# An antibody against a Corynebacterium HeH/LEM protein

A tyrosine on a short helix sits at the middle of this binding site, its ring surrounded by side chains from both antibody chains. The target is a HeH/LEM domain-containing protein from Corynebacterium, and the binder is an antibody Fv. None of these antibodies has been made or assayed, so all structures and binding effects are predictions.

Target: MAIVKTPVPGYTGSVGDDYFVDGVCQVSDNKLAYYRRHGYTIEVEELADQEASETSASGIPGAKAKKAELIAYAQTLGIDTEGLDVAGLREVIEAHVED

Starting antibody: VH: QVQLQESGPGLVKPSETLSLTCTVSGGSISNSDYAWGWIRQPPGKGLEWIGSIESSGFTYYNPSLKSRVTISVDTSKNQFSLKMNSMTAADTAVYYCARIDLTGYDPEYKRGIDPFDYWGQGTLVTVSS VL: QSALTQPPSVSGAPGQRVAISCTGSSANIGAGAPVHWYQQLPRTAPKLLIYGNNKRPSGVPDRFSGSQSGTSASLVITGLQPEDEADYFCQSEIPFTMAEVFGTGTKVTVL

Here is the predicted structure of the unmutated complex.
């Protein structure tokens, strides 16, 4: 289960089988790809790690960023992430930023 | 080069269950870049989306059909299937399977593009009373 | 149940320009839900013609173009050909329903 937030602030109502209250719902993990593709925000356990929230504000992912966050950031830069591990992702992001 | 082919009975009795299978060739059904959908078209009428399934197993359905529809995947056969209960004459239609391309992204609106990019030839299902 | 309205038919002579509207709302097309277009030739399966409002798949002639403005999308066919006589459907999503929806469909007749 993970926390999902609507792209429309404060939405209360159904989205499929999920019921949102004030833009927030806890959903099963197999729906996360769907919600992410439809502009919803996925709130993961990194709530105890403030560095994860900075990626939504346009900052470079922090030192504790998970692989999925690094992939998402690299893709916003147009970088091909296929086959890269965490170390490889950080390396290509760093190279891109130095441009 | 992906190809989709519907198979199943062309005739279903009222109140019975329709069971259709879509066989995918030229690509893997377990590839997370794609999702798989069922669409139908009553003779002389428009297209109606029935439902779709993602590689995660997540299924989502047309709300008007949801209570009687199940979509599933069999990765070992590279197939996905449609079951629709309680068939009536109103369900007579050509049934299509189709692939959804999940690889597109719109950075302006921060969302996927997700077209039905390849379709099967369709199979006519008649519900005879 | 359909949220996407199209004219039932349009017609044009060979070589002319025709346009097909797909009318949605501020909640779907106006909020950035992408619009796709499908061509259905007589007695055939639909074929992806335009995706993401304005992108052409490989093999689709450049006389087909798409656009989105406000709460509507449009498909334009320039240099109309006899083989363009077909049904055309727009398609998008309905927010908050997890539903894909097709437009009501437009028959293009070449005079």

Numbering is sequential along each chain. Antibody residues are marked heavy or light, and all others belong to the target. The central tyrosine is Tyr34, which shares its helix with Asn30, Lys31, Arg37 and His38. Each trial makes one swap in the parent sequence, the best design up to that point.

## The helix and the nearby Gly16 loop

What does heavy Tyr60→Gln do in CDR-H2, where the tyrosine rests against Tyr34? It gives a poorer predicted binder. Glutamine still reaches Tyr34, but heavy Glu54 loses its contact there. An amide is probably a weaker packing partner than a broad ring.

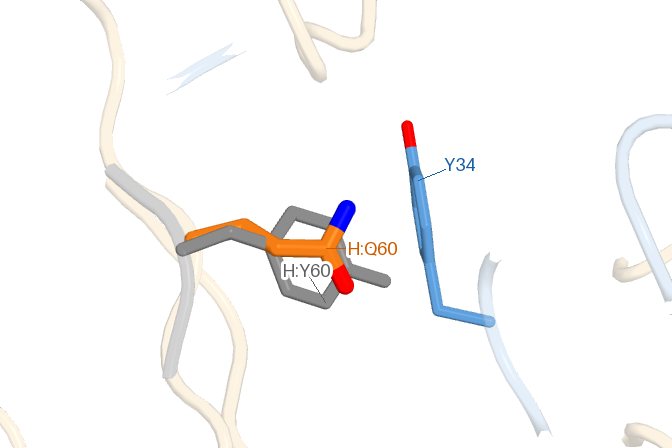
Heavy Tyr60→Gln beside Tyr34, with the old side chain gray, the new one orange and the target's residues blue. These views use one predicted model apiece and draw its polar contacts as dashes; the discussion ignores those that don't recur across predictions.

How does heavy Leu102→Asp fare in CDR-H3, where the leucine lies against Arg37? Affinity is expected to fall sharply. No reliable bound arrangement emerges, so contacts cannot explain the loss.

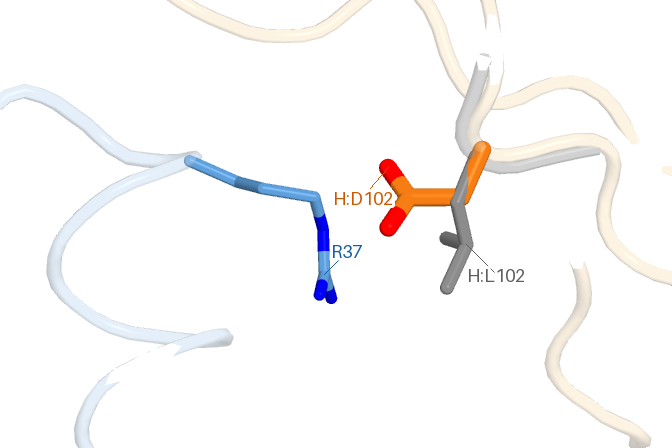
Heavy Leu102→Asp near Arg37, with the variant overlaid on the parent's pose.

What about light Thr97→Gln, at a CDR-L3 position with no consistent target contact? The swap is expected to enhance affinity and joins the parent sequence. Glutamine only grazes Gly16, which hardly accounts for the gain.

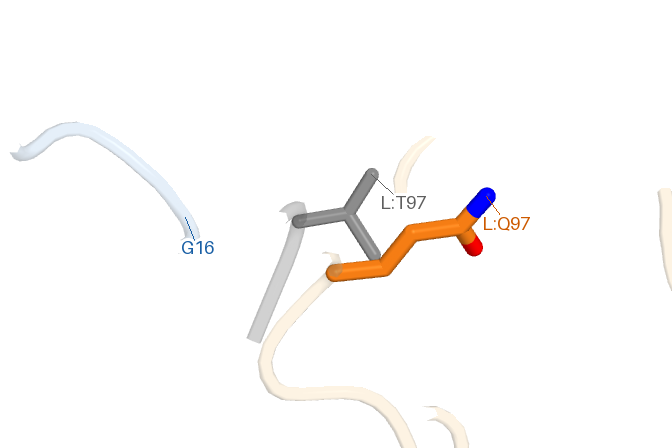
Light Thr97→Gln near Gly16.

Heavy Phe58 lies across Asn30, Lys31 and Tyr34, so what follows from adding a hydroxyl with Phe58→Tyr? The variant is a far poorer predicted binder and cannot be placed on the target with confidence. There may be no comfortable place for a polar group at the ring's tip.

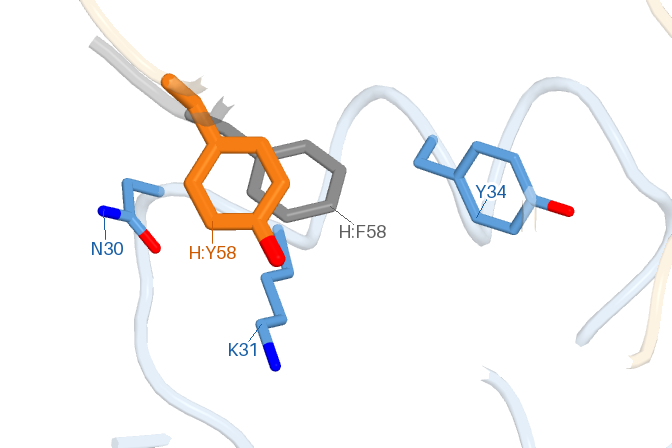
Heavy Phe58→Tyr with Asn30, Lys31 and Tyr34.

## The CDR3 loops

What happens with heavy Gly112→Pro, given that the glycine forms a backbone hydrogen bond with Arg37? Predicted affinity is about level, and the parent stays. Proline, which has no backbone NH, loses that bond and leans on His38. Heavy Arg111 also leaves His38, and heavy Asp114 loses its salt bridge to Arg37. The new packing may compensate, though the contacts alone would suggest a loss.

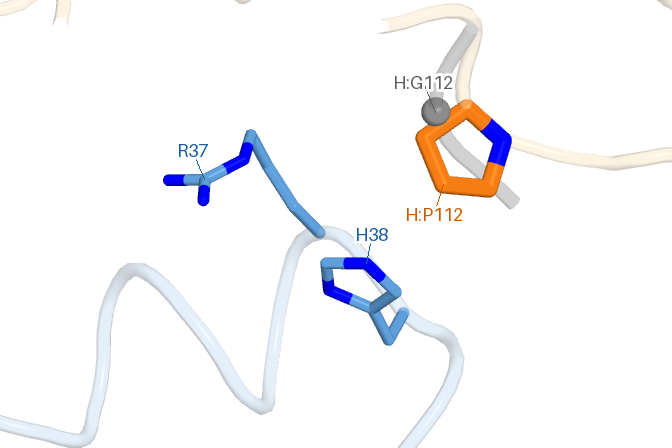
Heavy Gly112→Pro with Arg37 and His38, the parent overlaid on the new pose.

In the current parent, light Phe96 touches Tyr11 and Val15 and makes a backbone hydrogen bond with Gly16. What does Phe96→Arg change? Very little in predicted binding, and it is not kept. Arginine gives up Val15 but retains Tyr11 and the backbone bond, suggesting that the ring itself is dispensable.

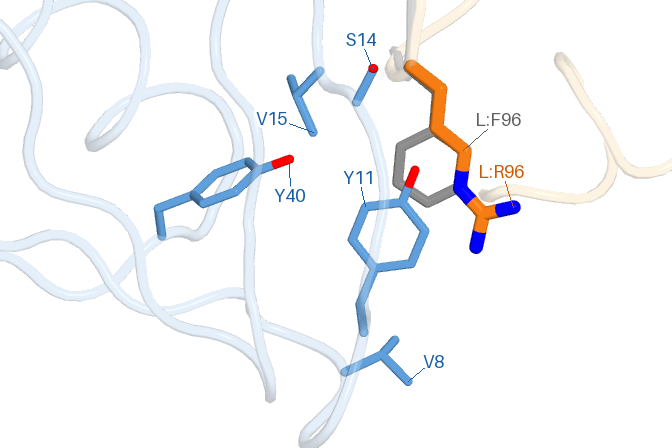
Light Phe96→Arg among Val8, Tyr11, Ser14, Val15 and Tyr40.

How does heavy Leu102→Asp, again replacing the leucine against Arg37, behave with light Gln97 present? It is once more a much poorer predicted binder, with no dependable pose. The light-chain swap evidently does nothing to rescue it.

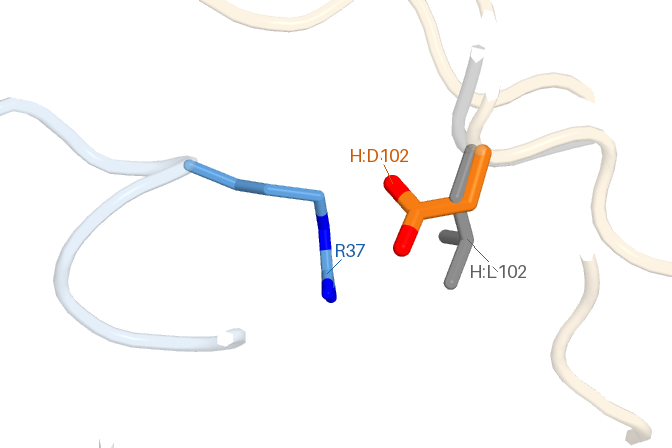
Heavy Leu102→Asp near Arg37, with the variant overlaid on the parent's pose.

## Around Tyr34 and Arg37

What does a larger ring, heavy Phe58→Trp, do at the contact with Asn30, Lys31 and Tyr34? It is expected to reduce affinity. Tryptophan touches the same residues, so the cost may lie in a less comfortable fit.

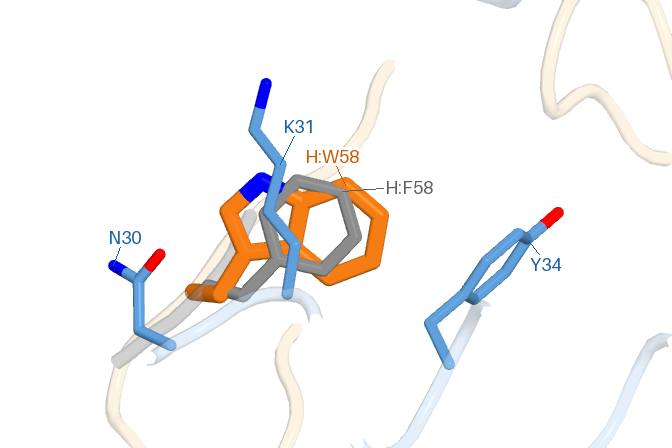
Heavy Phe58→Trp with Asn30, Lys31 and Tyr34.

And heavy Leu102→Asn, which replaces the leucine on Arg37 with a neutral amide? Predicted binding holds steady, leaving the parent unchanged. Asparagine still lies against Arg37. Since it closely resembles aspartate in shape, aspartate's trouble probably comes from its charge.

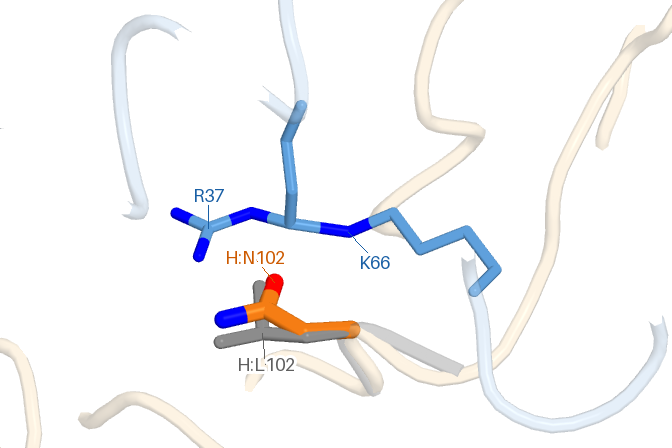
Heavy Leu102→Asn with the target's Arg37 and Lys66, the parent overlaid on the new pose.

Where does heavy Phe58→Gln lead, removing the ring that spans Asn30, Lys31 and Tyr34? To a far poorer predicted binder. Glutamine keeps Asn30 and Lys31 but misses Tyr34, while heavy Glu54 loses Tyr34 and heavy Ser56 loses Asn30. New contacts, from light Glu93 to His38 and from the light Pro95 backbone to Tyr34, do not make up for it. Taken together, the variants suggest that this spot suits a compact, wholly nonpolar ring.

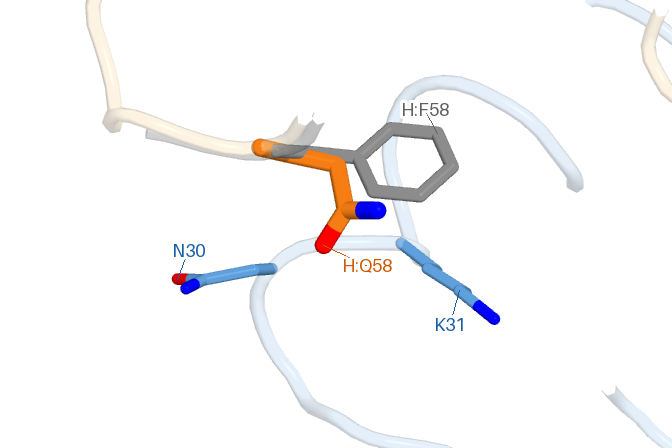
Heavy Phe58→Gln with Asn30 and Lys31, the parent overlaid on the new pose.

What comes of heavy Gly112→Asp, which adds an acid where the backbone bonds to Arg37? A reduction in affinity is expected. The bond survives and aspartate packs against Arg37, but no salt bridge forms. Proline was tolerated, so a poorly paired charge is a likelier cause than simply having a side chain.

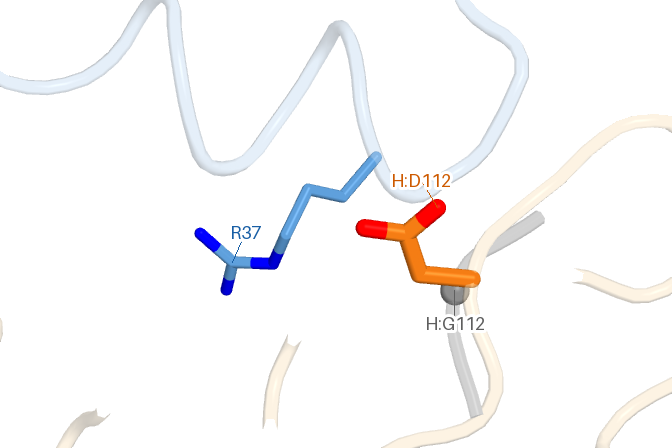
Heavy Gly112→Asp beside Arg37.

## CDR-H2 along the helix

Heavy Ser56 touches Asn30 and hydrogen bonds to its backbone, so how does Ser56→Thr compare? The two are about equal as predicted binders, and serine stays. Threonine makes the same contacts, presumably because it keeps the hydroxyl.

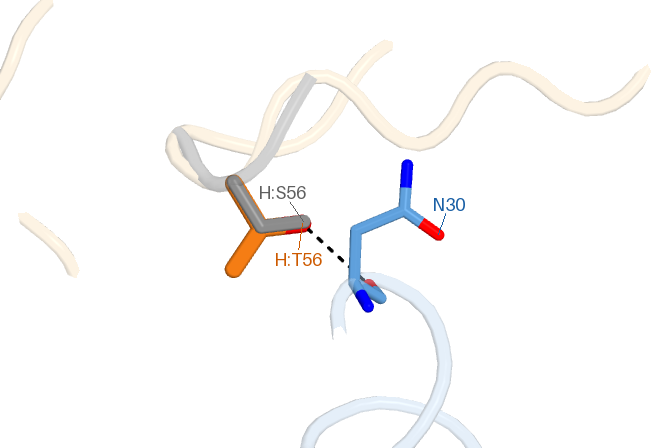
Heavy Ser56→Thr beside Asn30.

Next door, what is the effect of heavy Gly57→Ser, where the glycine just brushes Asn30? Expected affinity scarcely moves, so the swap is left behind. Serine is equally marginal, apparently too far out to contribute.

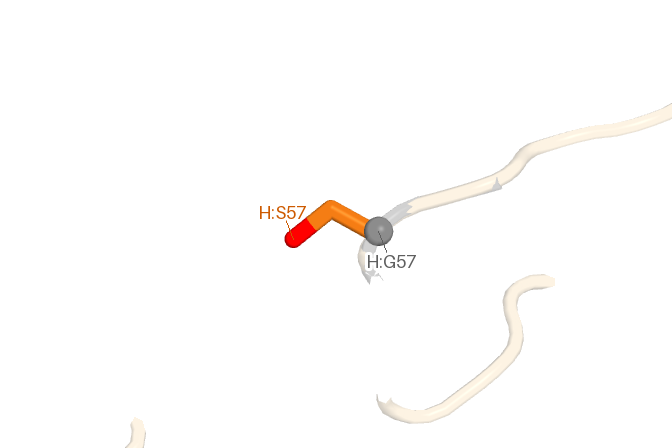
Close-up of heavy Gly57→Ser, the parent overlaid on the new pose.

What if heavy Tyr60→Asp puts an acid in place of the ring against Tyr34? Affinity is expected to drop steeply. Aspartate hardly reaches Tyr34, and heavy Glu54 again loses its contact. Tyrosine, glutamine and aspartate fall in that order, as would be expected if covering Tyr34 matters.

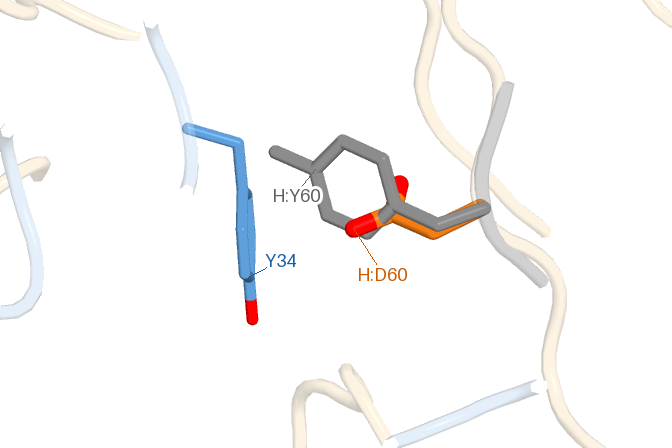
Heavy Tyr60→Asp beside Tyr34.

## CDR-H3 at Arg37 and His38

How does heavy Arg111→Gln affect a position that rests on His38? Predicted binding is essentially unchanged, and arginine remains. Glutamine packs there too, so the positive charge seems unnecessary.

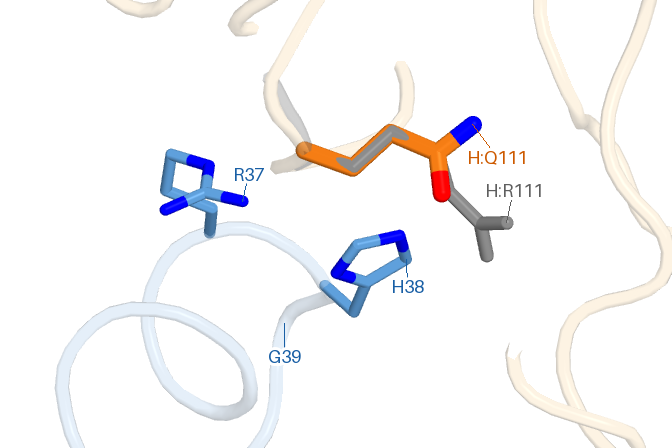
Heavy Arg111→Gln with Arg37, His38 and Gly39.

Heavy Asp114 forms a salt bridge with Arg37, so what does lengthening it with Asp114→Glu do? The result is a better predicted binder and becomes the parent sequence. Glutamate keeps the salt bridge while also packing against His38 and hydrogen bonding to it. The extra methylene probably supplies the reach to serve both residues.

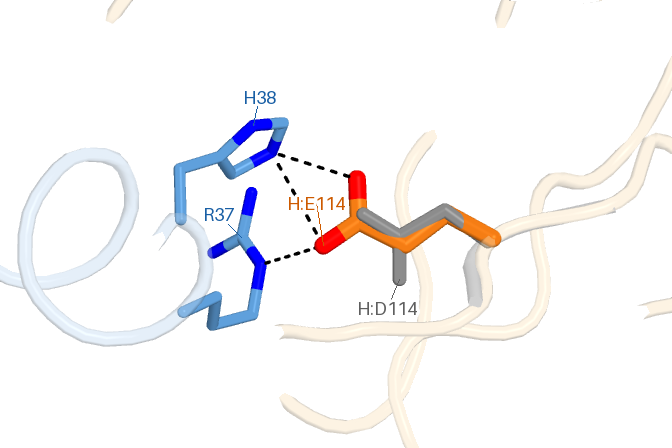
Heavy Asp114→Glu with Arg37 and His38, the parent overlaid on the new pose.

What does glutamate do in place of the leucine against Arg37, as heavy Leu102→Glu? It is expected to reduce affinity and is not adopted. It packs on Arg37 and even forms a salt bridge, but heavy Glu54 loses Tyr34. Both acids fare worse here than leucine or asparagine, perhaps because other antibody acids already surround Arg37 and another charge costs more to shield from water than it returns.

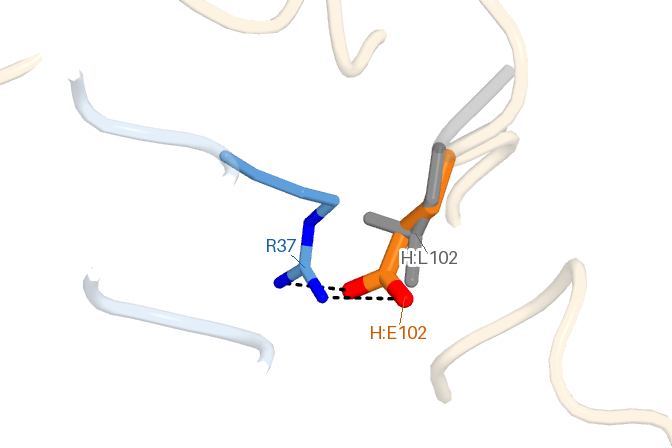
Heavy Leu102→Glu beside Arg37.

## What this target wants

The best design carries light Thr97→Gln and heavy Asp114→Glu. It is a far better predicted binder than the starting antibody, with a confidently modelled interface.

Final antibody: VH: QVQLQESGPGLVKPSETLSLTCTVSGGSISNSDYAWGWIRQPPGKGLEWIGSIESSGFTYYNPSLKSRVTISVDTSKNQFSLKMNSMTAADTAVYYCARIDLTGYDPEYKRGIEPFDYWGQGTLVTVSS VL: QSALTQPPSVSGAPGQRVAISCTGSSANIGAGAPVHWYQQLPRTAPKLLIYGNNKRPSGVPDRFSGSQSGTSASLVITGLQPEDEADYFCQSEIPFQMAEVFGTGTKVTVL

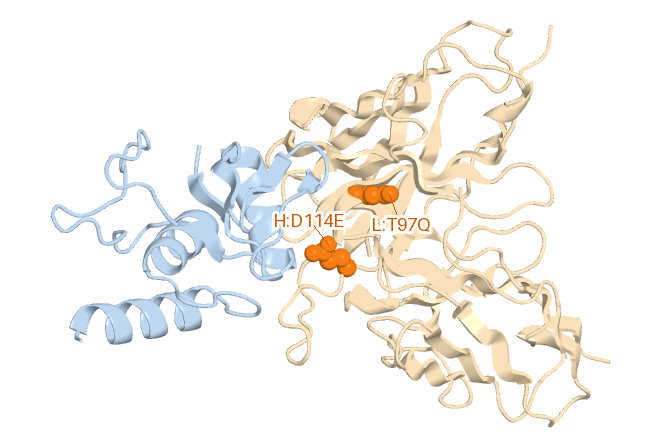
The final complex, with the target pale blue, the antibody pale orange and the side chains that differ from the start as orange spheres.

The predictions favor aromatic cover for Tyr34, from phenylalanine at heavy 58 and tyrosine at heavy 60. Beside them, serine or threonine at heavy 56 bonds to the Asn30 backbone. At Arg37 and His38, they favor glutamate at heavy 114, long enough to engage both, and a neutral leucine or asparagine at heavy 102. Glutamine is preferred to threonine at light 97, for unclear reasons. Heavy 57, heavy 111 and light 96 each tolerate the alternative tried.

Other modelled contacts go untested: heavy Glu54 with Tyr34 and, by a salt bridge, Arg37; heavy Lys66 with Asp17; light Glu93 with His38; and light Met98 across Val15, Gly16, Tyr34 and Tyr35.

The predictions argue against enlarging heavy Phe58 or making it polar, removing the ring at heavy 60, and placing acids at heavy 102 or 112. Near Arg37, they favor extending the reach of the acid at heavy 114 over adding another.